Engineer: A lone tyrosine stands out in this site, its only aromatic residue. The target is a DUF3088 domain-containing protein from Pseudomonadota, and the binder is a nanobody.

The target sequence is MLFLLPPGFVDQGRREFCPECAEIWGFLHYFPAIKESLDIRYEALAHPRAGLVSLLGEGKWNCPTLVLSEGAPADEAAIKTANGRRYLGSARDIARYFASLYGTPFPRGS

The starting nanobody is EVQLVESGGGLVQAGGSLRLSCVASGISLRYRLLAWYRQPPGNERDWVATIFLTHPRYADSVKGRFTVSRDNAKNTLYLQMNSLEPEDTATYYCWDDKKDIWGQGTLVTVSS

Folding the sequences together gives this model.
């Protein structure tokens, strides 16, 4: 399950976007078959982020975050665990995992 | 409704081969991350293999012996099992990542 911020939001009166979430959307634009394979959810800017808290427990969770299902391969070094759930909490780590899992190119510099 | 139905399990002698099938209904398998799991008697469910499009991954215990594949026209996931060992005895399940759904399983028994 892939958690993102919406593609635009207001923070203290300014319209902003999440640069890491935009990086993931750029990846999904390059590889639309992966987009079709994912359950994509949006979180609010503010904490707590209820979807992520319900899976990972209490905390200030980043977006983008990929929460792995039970069936996901366990052999990626960047995978973290919270509340018995495996996750990846950055755009770079998510893109590396997608390269391993889906056979897409690795992000440059990884 | 969405269903996954495994078939092709049975009794086979050690060193033998078996092919499992998982037929999906209510979803297309084309753009799905799919997996095979197995649950040995009295044990927890273990990951066996995943596939996305034509990119497979395997657990070390089955690598070189098992092959996962898919046929989009038949909406079917396959597991070809070769060089079977008694330790491969389990109920085998197919799984769809996006819906987080399981089939009912098919029993494979490998006799020595």
């Amino acid at each position: 399950m892939l958690f993102l911020l919406p593609p635009g939001f207001v923070d203290q009166g300014r319209r902003e976007f999440c640069p890491e979430c935009a990086e993931i959307w750029g990846f999904l634009h390059y590889f639309p078959a992966i987009k079709e394979s994912l359950d994509i959810r949006y979180e609010a800017l503010a904490h707590p982020r209820a979807g992520l808290v319900s899976l990972l427990g209490e905390g200030k969770w980043n977006c983008p975050t990929l929460v792995l299902s039970e069936g996901a391969p366990a052999d990626e070094a960047a995978i973290k665990t919270a509340n018995g759930r495996r996750y990846l909490g950055s755009a770079r780590d998510i893109a590396r995992y997608f390269a391993s899992l889906y056979g897409t190119p690795f992000p440059r510099g990884s | 409704e969405v269903q996954l139905v495994e078939s092709g399990g049975g009794l086979v002698q050690a060193g033998g081969s078996l092919r499992l099938s998982c037929v999906a209904s209510g979803i297309s398998l084309r753009y799905r991350l799919l997996a095979w799991y197995r649950q040995p008697p009295g044990n927890e469910r273990d990951w066996v293999a995943t596939i996305f499009l034509t990119h497979p991954r395997y657990a070390d215990s089955v690598k070189g012996r098992f092959t996962v594949s898919r046929d989009n026209a038949k909406n079917t996931l396959y597991l070809q099992m070769n060089s079977l060992e008694p330790e491969d005895t389990a109920t085998y399940y197919c799984w769809d990542d996006k819906k987080d759904i399981w089939g009912q399983g098919t029993l494979v028994t490998v006799s020595s």

How do they meet?

Analyst: That tyrosine is the target's Y102, numbering each chain sequentially rather than by an antibody scheme. The binder's CDR1 and CDR2 cover a helical surface that includes target A33, S37, L101 and Y102. CDR3 and part of the framework meet the target loop from S69 to P73. Every structure and binding outcome here comes from computation, not experiment.

Engineer: What comes of L33->M, F52->Y and K98->R together?

Analyst: In the binder, L33 of CDR1 rests on target L101, and F52 of CDR2 covers target A33, I34, S37 and Y102. K98 of CDR3 hydrogen-bonds to the target's E36 backbone and touches S37. The variant is predicted to weaken binding greatly. No reliable binding arrangement emerges, although each edit is conservative, and the blame cannot be divided among them.

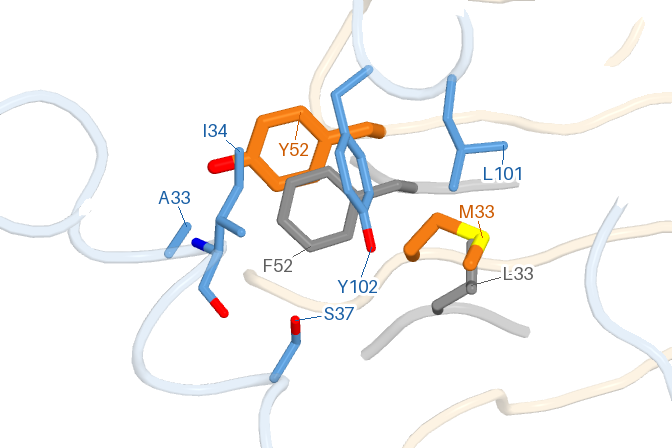
Binder edits F52->Y and L33->M, with old side chains in gray, new ones in orange and target A33, I34, S37, L101 and Y102 in blue. In every panel, a dashed line is a polar contact in that particular model; a bond that most other predictions lack is treated as absent in the text.

Engineer: And L33->K with T50->N?

Analyst: L33 leans on target L101, and T50 of CDR2 on target P73. Predicted binding weakens sharply, leaving the nanobody's placement uncertain. A charge beside the target's leucine is plausibly costly, though the asparagine may contribute.

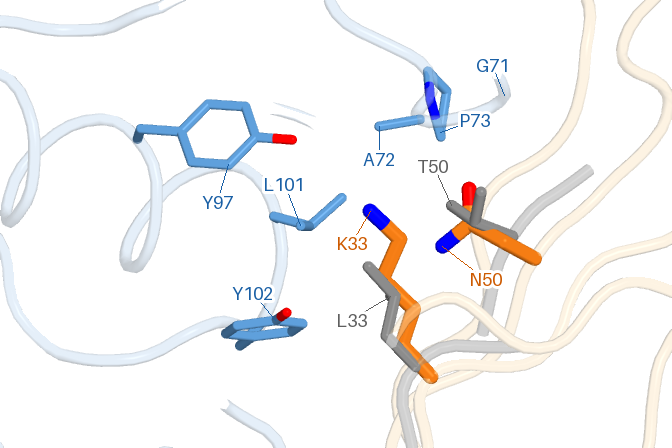
L33->K and T50->N near target P73, Y97, L101 and Y102.

Engineer: What about L33->T with K98->Y?

Analyst: These replace the contact with target L101 and the lysine bonded to target E36. Again binding is predicted to weaken greatly, with no dependable complex. Threonine is shorter and more polar than leucine, and tyrosine lacks lysine's flexible, charged tip, so either could be responsible.

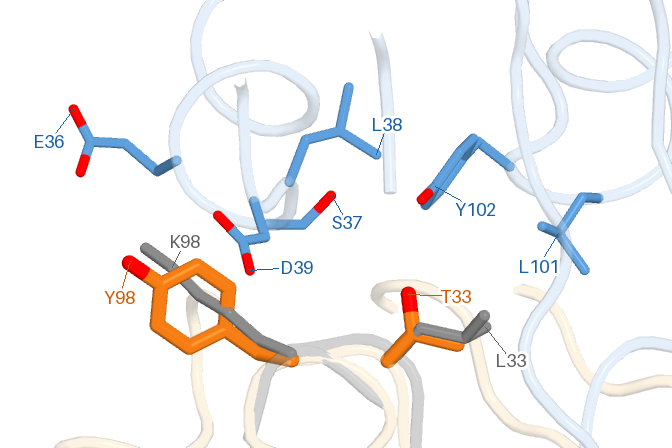
K98->Y and L33->T laid onto the earlier design's pose, with target E36, S37, L101 and Y102.

Engineer: Suppose CDR2 takes T50->E, L53->S and H55->Y.

Analyst: T50 touches target P73, L53 grazes target A33, and H55 lies against target Y102 and G103. The prediction is much weaker binding, without a settled arrangement. Glutamate may be a poor neighbour for a nonpolar proline, but this variant cannot isolate that.

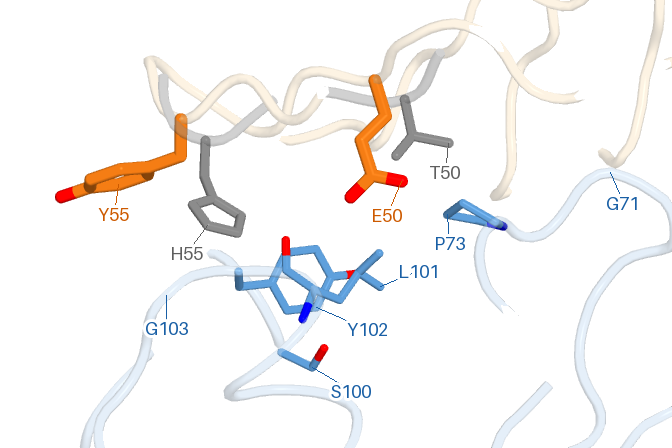
H55->Y and T50->E beside target P73, Y102 and G103.

Engineer: What does W95->D do alone?

Analyst: W95, in CDR3, lays its ring against target S69 and G71. This one edit is predicted to weaken binding severely, and the complex becomes uncertain. Glycine leaves the loop's backbone exposed, and a small, charged aspartate probably cannot cover it as a ring does.

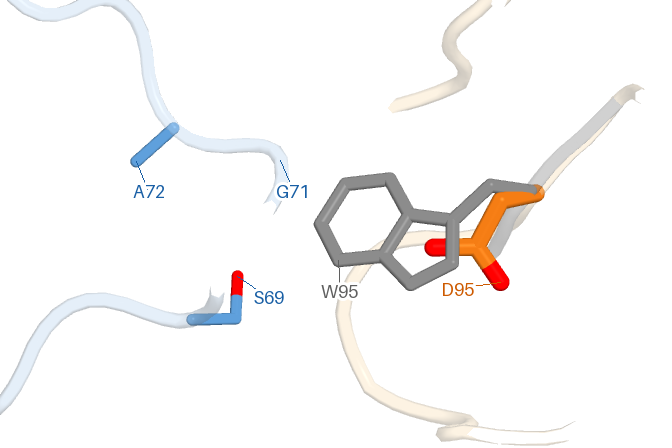
W95->D laid onto the earlier design's pose, with target S69, G71 and A72.

Engineer: How do L33->M and F52->Y fare alongside L53->Y?

Analyst: L33 meets target L101, F52 sits between the target's helices, and L53 only brushes target A33. Modelled binding is far weaker, with no trustworthy placement. Both variants containing L33->M and F52->Y fare badly, which casts suspicion on the pair without singling out either edit.

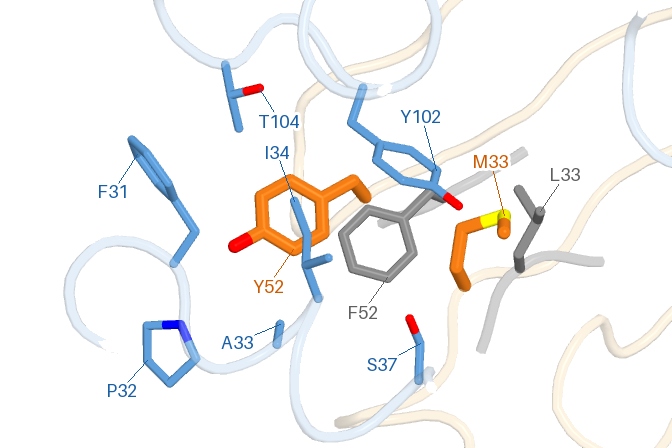
F52->Y and L33->M among target A33, I34, S37 and Y102.

Engineer: And Y31->F with W95->I?

Analyst: Y31, in CDR1, lies against target A33 and E36, while W95 covers target S69 and G71. The pair is predicted to weaken binding greatly, and no clear complex results. The lost hydroxyl at 31 or the lost flat ring at 95 could be the cause. The starting nanobody is still the working design.

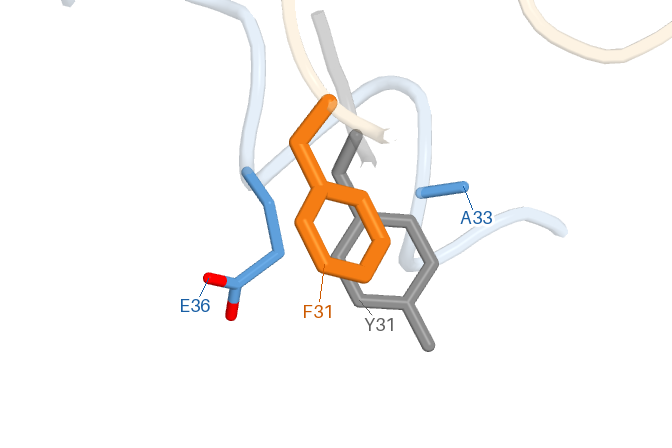
Y31->F next to target A33 and E36.

Engineer: What happens with F52->W and D97->N?

Analyst: F52 contacts target A33, I34, S37 and Y102, and D97 of CDR3 hydrogen-bonds to target S69. This variant is predicted to strengthen binding, and both edits enter the working design. W52 keeps the same partners, while N97 bonds to target S69 through its backbone as well as its side chain. Binder K98 gains target D39, though W47 and T50 ease off target P73 and H55 leaves target Y102. The larger ring may fill the helical patch better, or a neutral amide may suit the acidic surroundings.

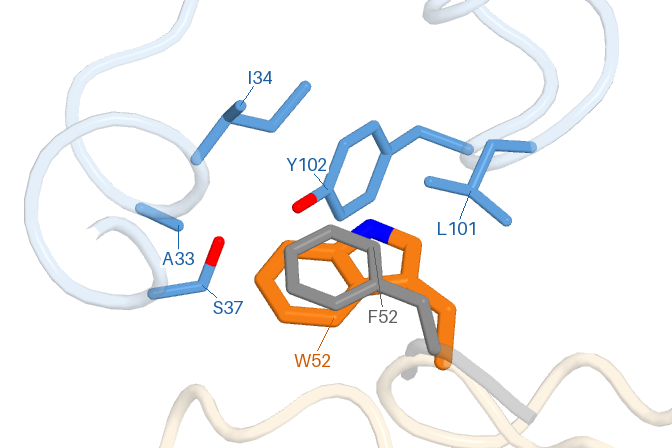
F52->W against target A33, I34, S37, L101 and Y102.

Engineer: From there, what about Y31->D, T50->S and K98->R?

Analyst: Y31 touches target A33 and E36, T50 now scarcely reaches target P73, and K98 runs along target E36 to D39. A large weakening of binding is predicted, with no credible arrangement. Aspartate could repel target E36, although arginine's bulkier tip might also fit poorly.

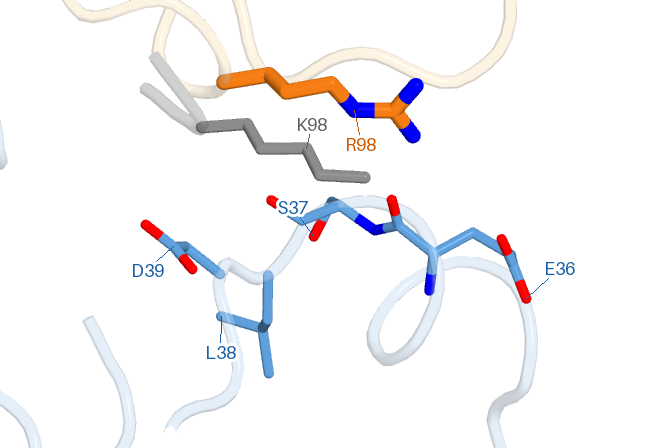
K98->R alongside target E36, S37, L38 and D39.

Engineer: And two lysines, L33->K and D100->K?

Analyst: L33 now contacts target L101 and Y102. D100 of CDR3 touches target S69 and E70, bonding to the E70 backbone despite their like charges. Binding is expected to weaken greatly, and the placement is unresolved. Reversing the charge near E70 looks attractive, but any benefit may be swamped by lysine at the nonpolar position 33.

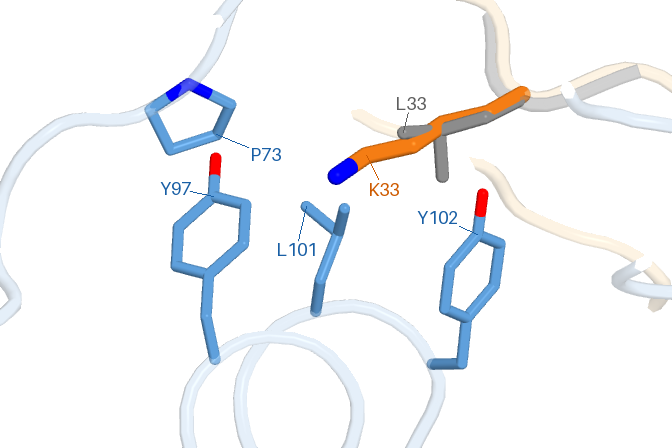
L33->K laid onto the earlier design's pose, with target P73, Y97, L101 and Y102.

Engineer: What do T50->Y, L53->M and H55->N give?

Analyst: T50 just grazes target P73, and neither L53 nor H55 has a consistent partner. Together the edits are predicted to strengthen binding, so all three carry forward. Y50 lies against target P73 and L101 and hydrogen-bonds to the backbone of S100 and L101. M53 skims target A33, N55 makes no lasting contact, and K98 loses target D39. On contacts alone, the tyrosine looks the likeliest contributor.

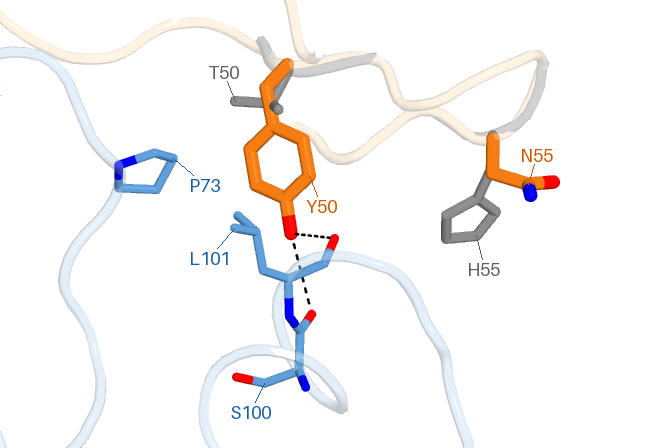
T50->Y and H55->N with target P73, S100 and L101.

Engineer: What if Y50->T reverses only that edit?

Analyst: It removes the ring on target P73 and L101, along with those backbone bonds. Predicted binding is essentially unchanged, and the working design keeps Y50. Threonine hardly reaches target P73, so the tyrosine's contacts apparently add little. That points to M53, N55 or both for the earlier gain, which their contacts do not explain.

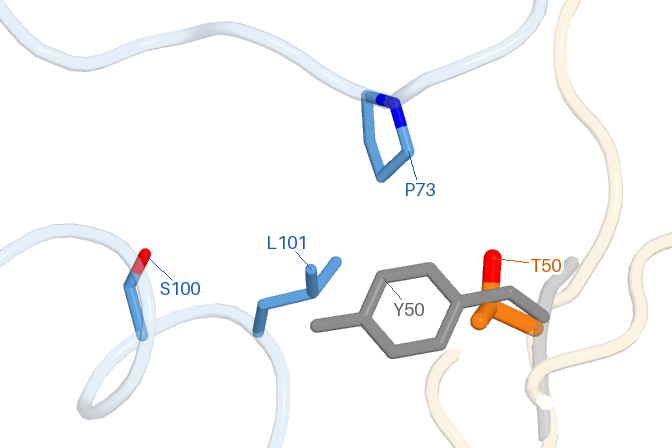
Y50->T near target P73, S100 and L101.

Engineer: How about Y50->H with R57->W?

Analyst: Y50 spans target P73, S100 and L101, and R57 of CDR2 bonds to the target's S100 backbone. The prediction is stronger binding, making this the working design. H50 touches target L101 and bonds to its backbone. W57 keeps the bond to target S100 while spreading over L101, Y102 and G103. That added cover at the helix end may be what helps, though neither edit appears alone.

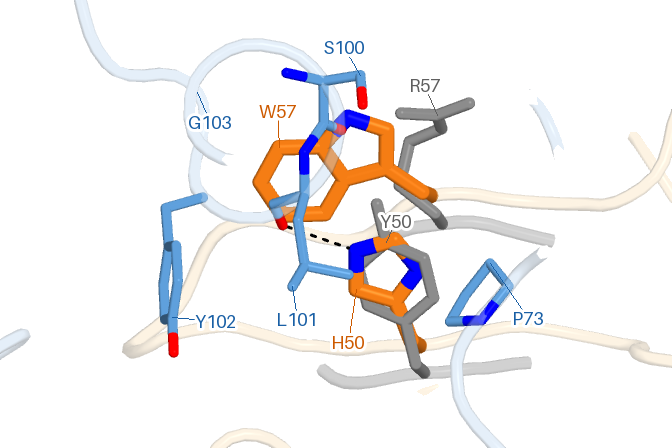
Y50->H and R57->W around target P73, S100, L101, Y102 and G103.

Engineer: Back in CDR3, what about W95->Y and N97->I?

Analyst: W95 covers target S69, G71 and A72, and N97 bonds to S69 by backbone and side chain. The variant is predicted to weaken binding and is set aside. Y95 touches target G71 and hydrogen-bonds to S69 and the backbone of E70 and G71, while the binder's framework W102 gains target E70. I97 keeps only the backbone bond. Losing the amide may cost more than the new bonds return, since they must displace water.

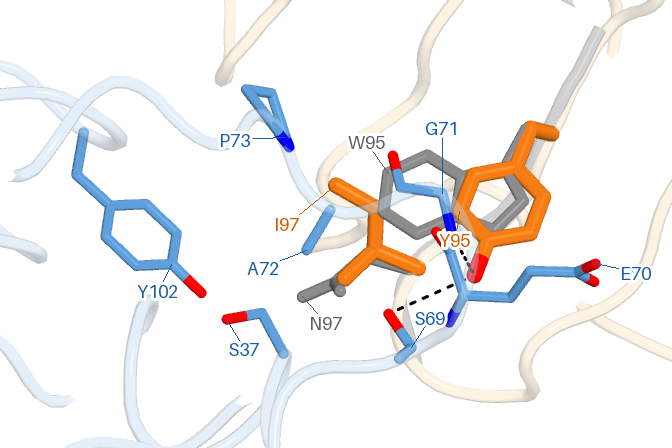
W95->Y and N97->I along the target loop from S69 to P73.

Engineer: And W52->F, M53->L and N97->Y?

Analyst: W52 sits on target A33, I34, S37 and Y102, M53 brushes A33, and N97 bonds to target S69. Binding is predicted to weaken greatly. Yet F52 keeps the same partners, L53 settles against target A33, and Y97 retains the backbone bond while touching target S69, A72 and L101. The smaller ring at 52 or the missing amide at 97 may matter more than the added contacts.

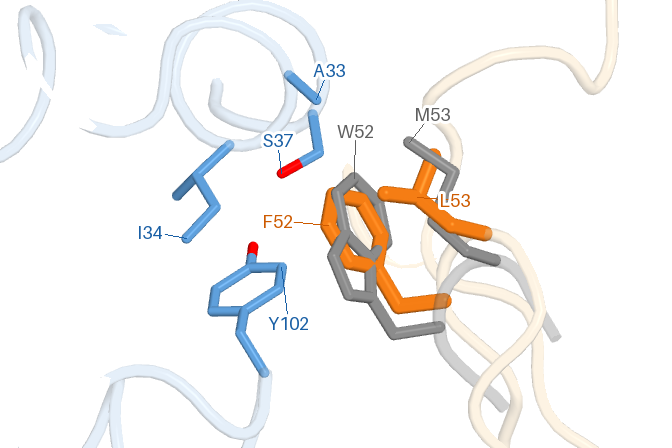
W52->F and M53->L facing target A33, I34, S37 and Y102.

Engineer: What does W95->F do by itself?

Analyst: W95 lies across target S69, G71 and A72. The edit is predicted to strengthen binding greatly, and it joins the working design. F95 keeps target S69 and G71 but gives up A72. Binder L33 and H50 now reach target P73, and binder W102 meets target E70. A smaller, nonpolar ring probably lets the loop settle closer to these other residues.

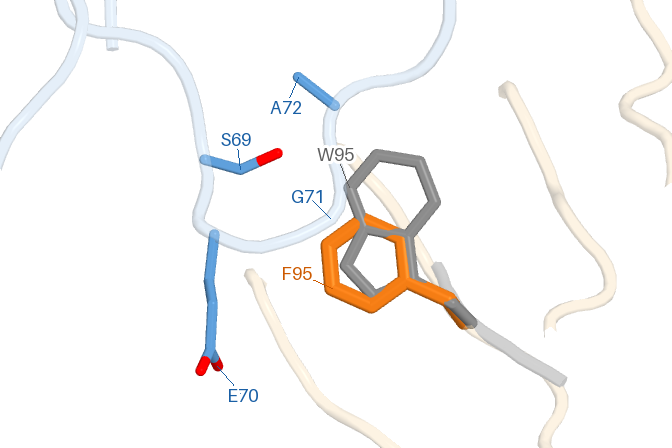
W95->F beside target S69, E70, G71 and A72.

Engineer: And K98->E?

Analyst: K98 bonds to the target's E36 backbone and rests on S37 and L38. Modelled binding weakens drastically, with no convincing complex. Glutamate cannot donate that hydrogen bond, and the target's E36 and D39 likely repel it.

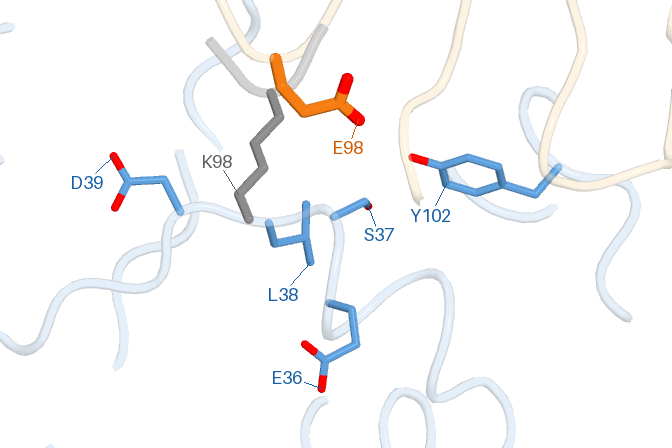
K98->E near target E36, S37, L38 and D39.

Engineer: What about Y31->R with A35->T, both in CDR1?

Analyst: Y31 lies on target A33 and E36, and A35 has only a glancing contact with target P73. Much weaker binding is predicted. R31 keeps both partners and adds a salt bridge to target E36, and W57 gains target L101. However, T35 has no stable contact, and D100 no longer rests against target E70. The branched threonine may disturb the fit at the loop, or the salt bridge may be a poor trade for an aromatic ring.

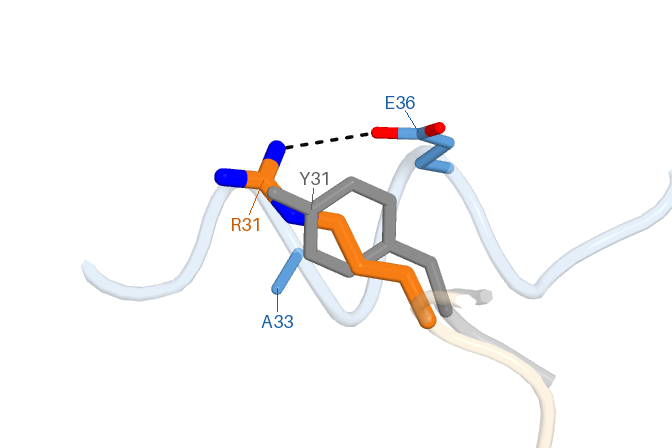
Y31->R with target A33 and E36.

Engineer: Which design is best overall?

Analyst: It is the working design that follows W95->F, with a confidently modelled interface and far stronger predicted binding than the start. It carries T50->H, F52->W, L53->M, H55->N, R57->W, W95->F and D97->N.

Its sequence is EVQLVESGGGLVQAGGSLRLSCVASGISLRYRLLAWYRQPPGNERDWVAHIWMTNPWYADSVKGRFTVSRDNAKNTLYLQMNSLEPEDTATYYCFDNKKDIWGQGTLVTVSS

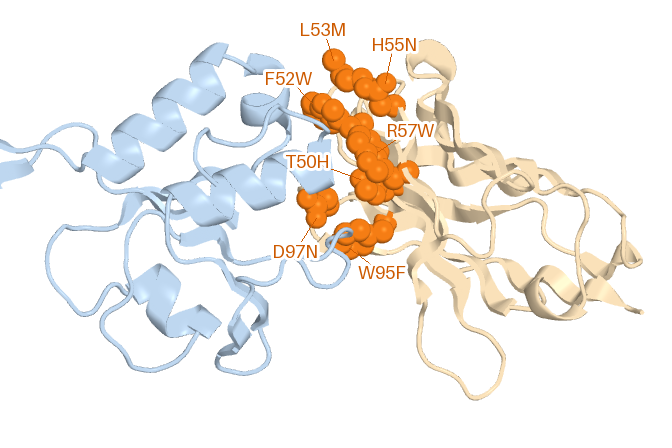
The whole final complex, with the target pale blue, the binder pale orange and side chains that differ from the start as orange spheres.

Engineer: So what does this target want from a binder?

Analyst: The predictions favor aromatic rings sized to each patch. On the helices, that means tryptophan at binder position 52, over target A33, I34, S37 and Y102, and at 57, over target Y102 and G103, though each arrives with a companion edit. At the target loop, the clearest preference is phenylalanine at 95, supported by an asparagine at 97 that bonds to target S69. The binder's Y37, W47, D100 and W102 also hold that loop.

They also favor keeping binder Y31 against target A33 and E36, a nonpolar L33 against target P73, L101 and Y102, and K98 bonded to the target's E36 backbone. Position 50 looks more tolerant, with threonine, tyrosine and histidine all appearing in favored designs. They argue most directly against aspartate at 95 and glutamate at 98 and, from combined edits only, against charges at 31 or 33 and bulky replacements for the amide at 97. An extra hydrogen bond or salt bridge does not by itself mean stronger predicted binding.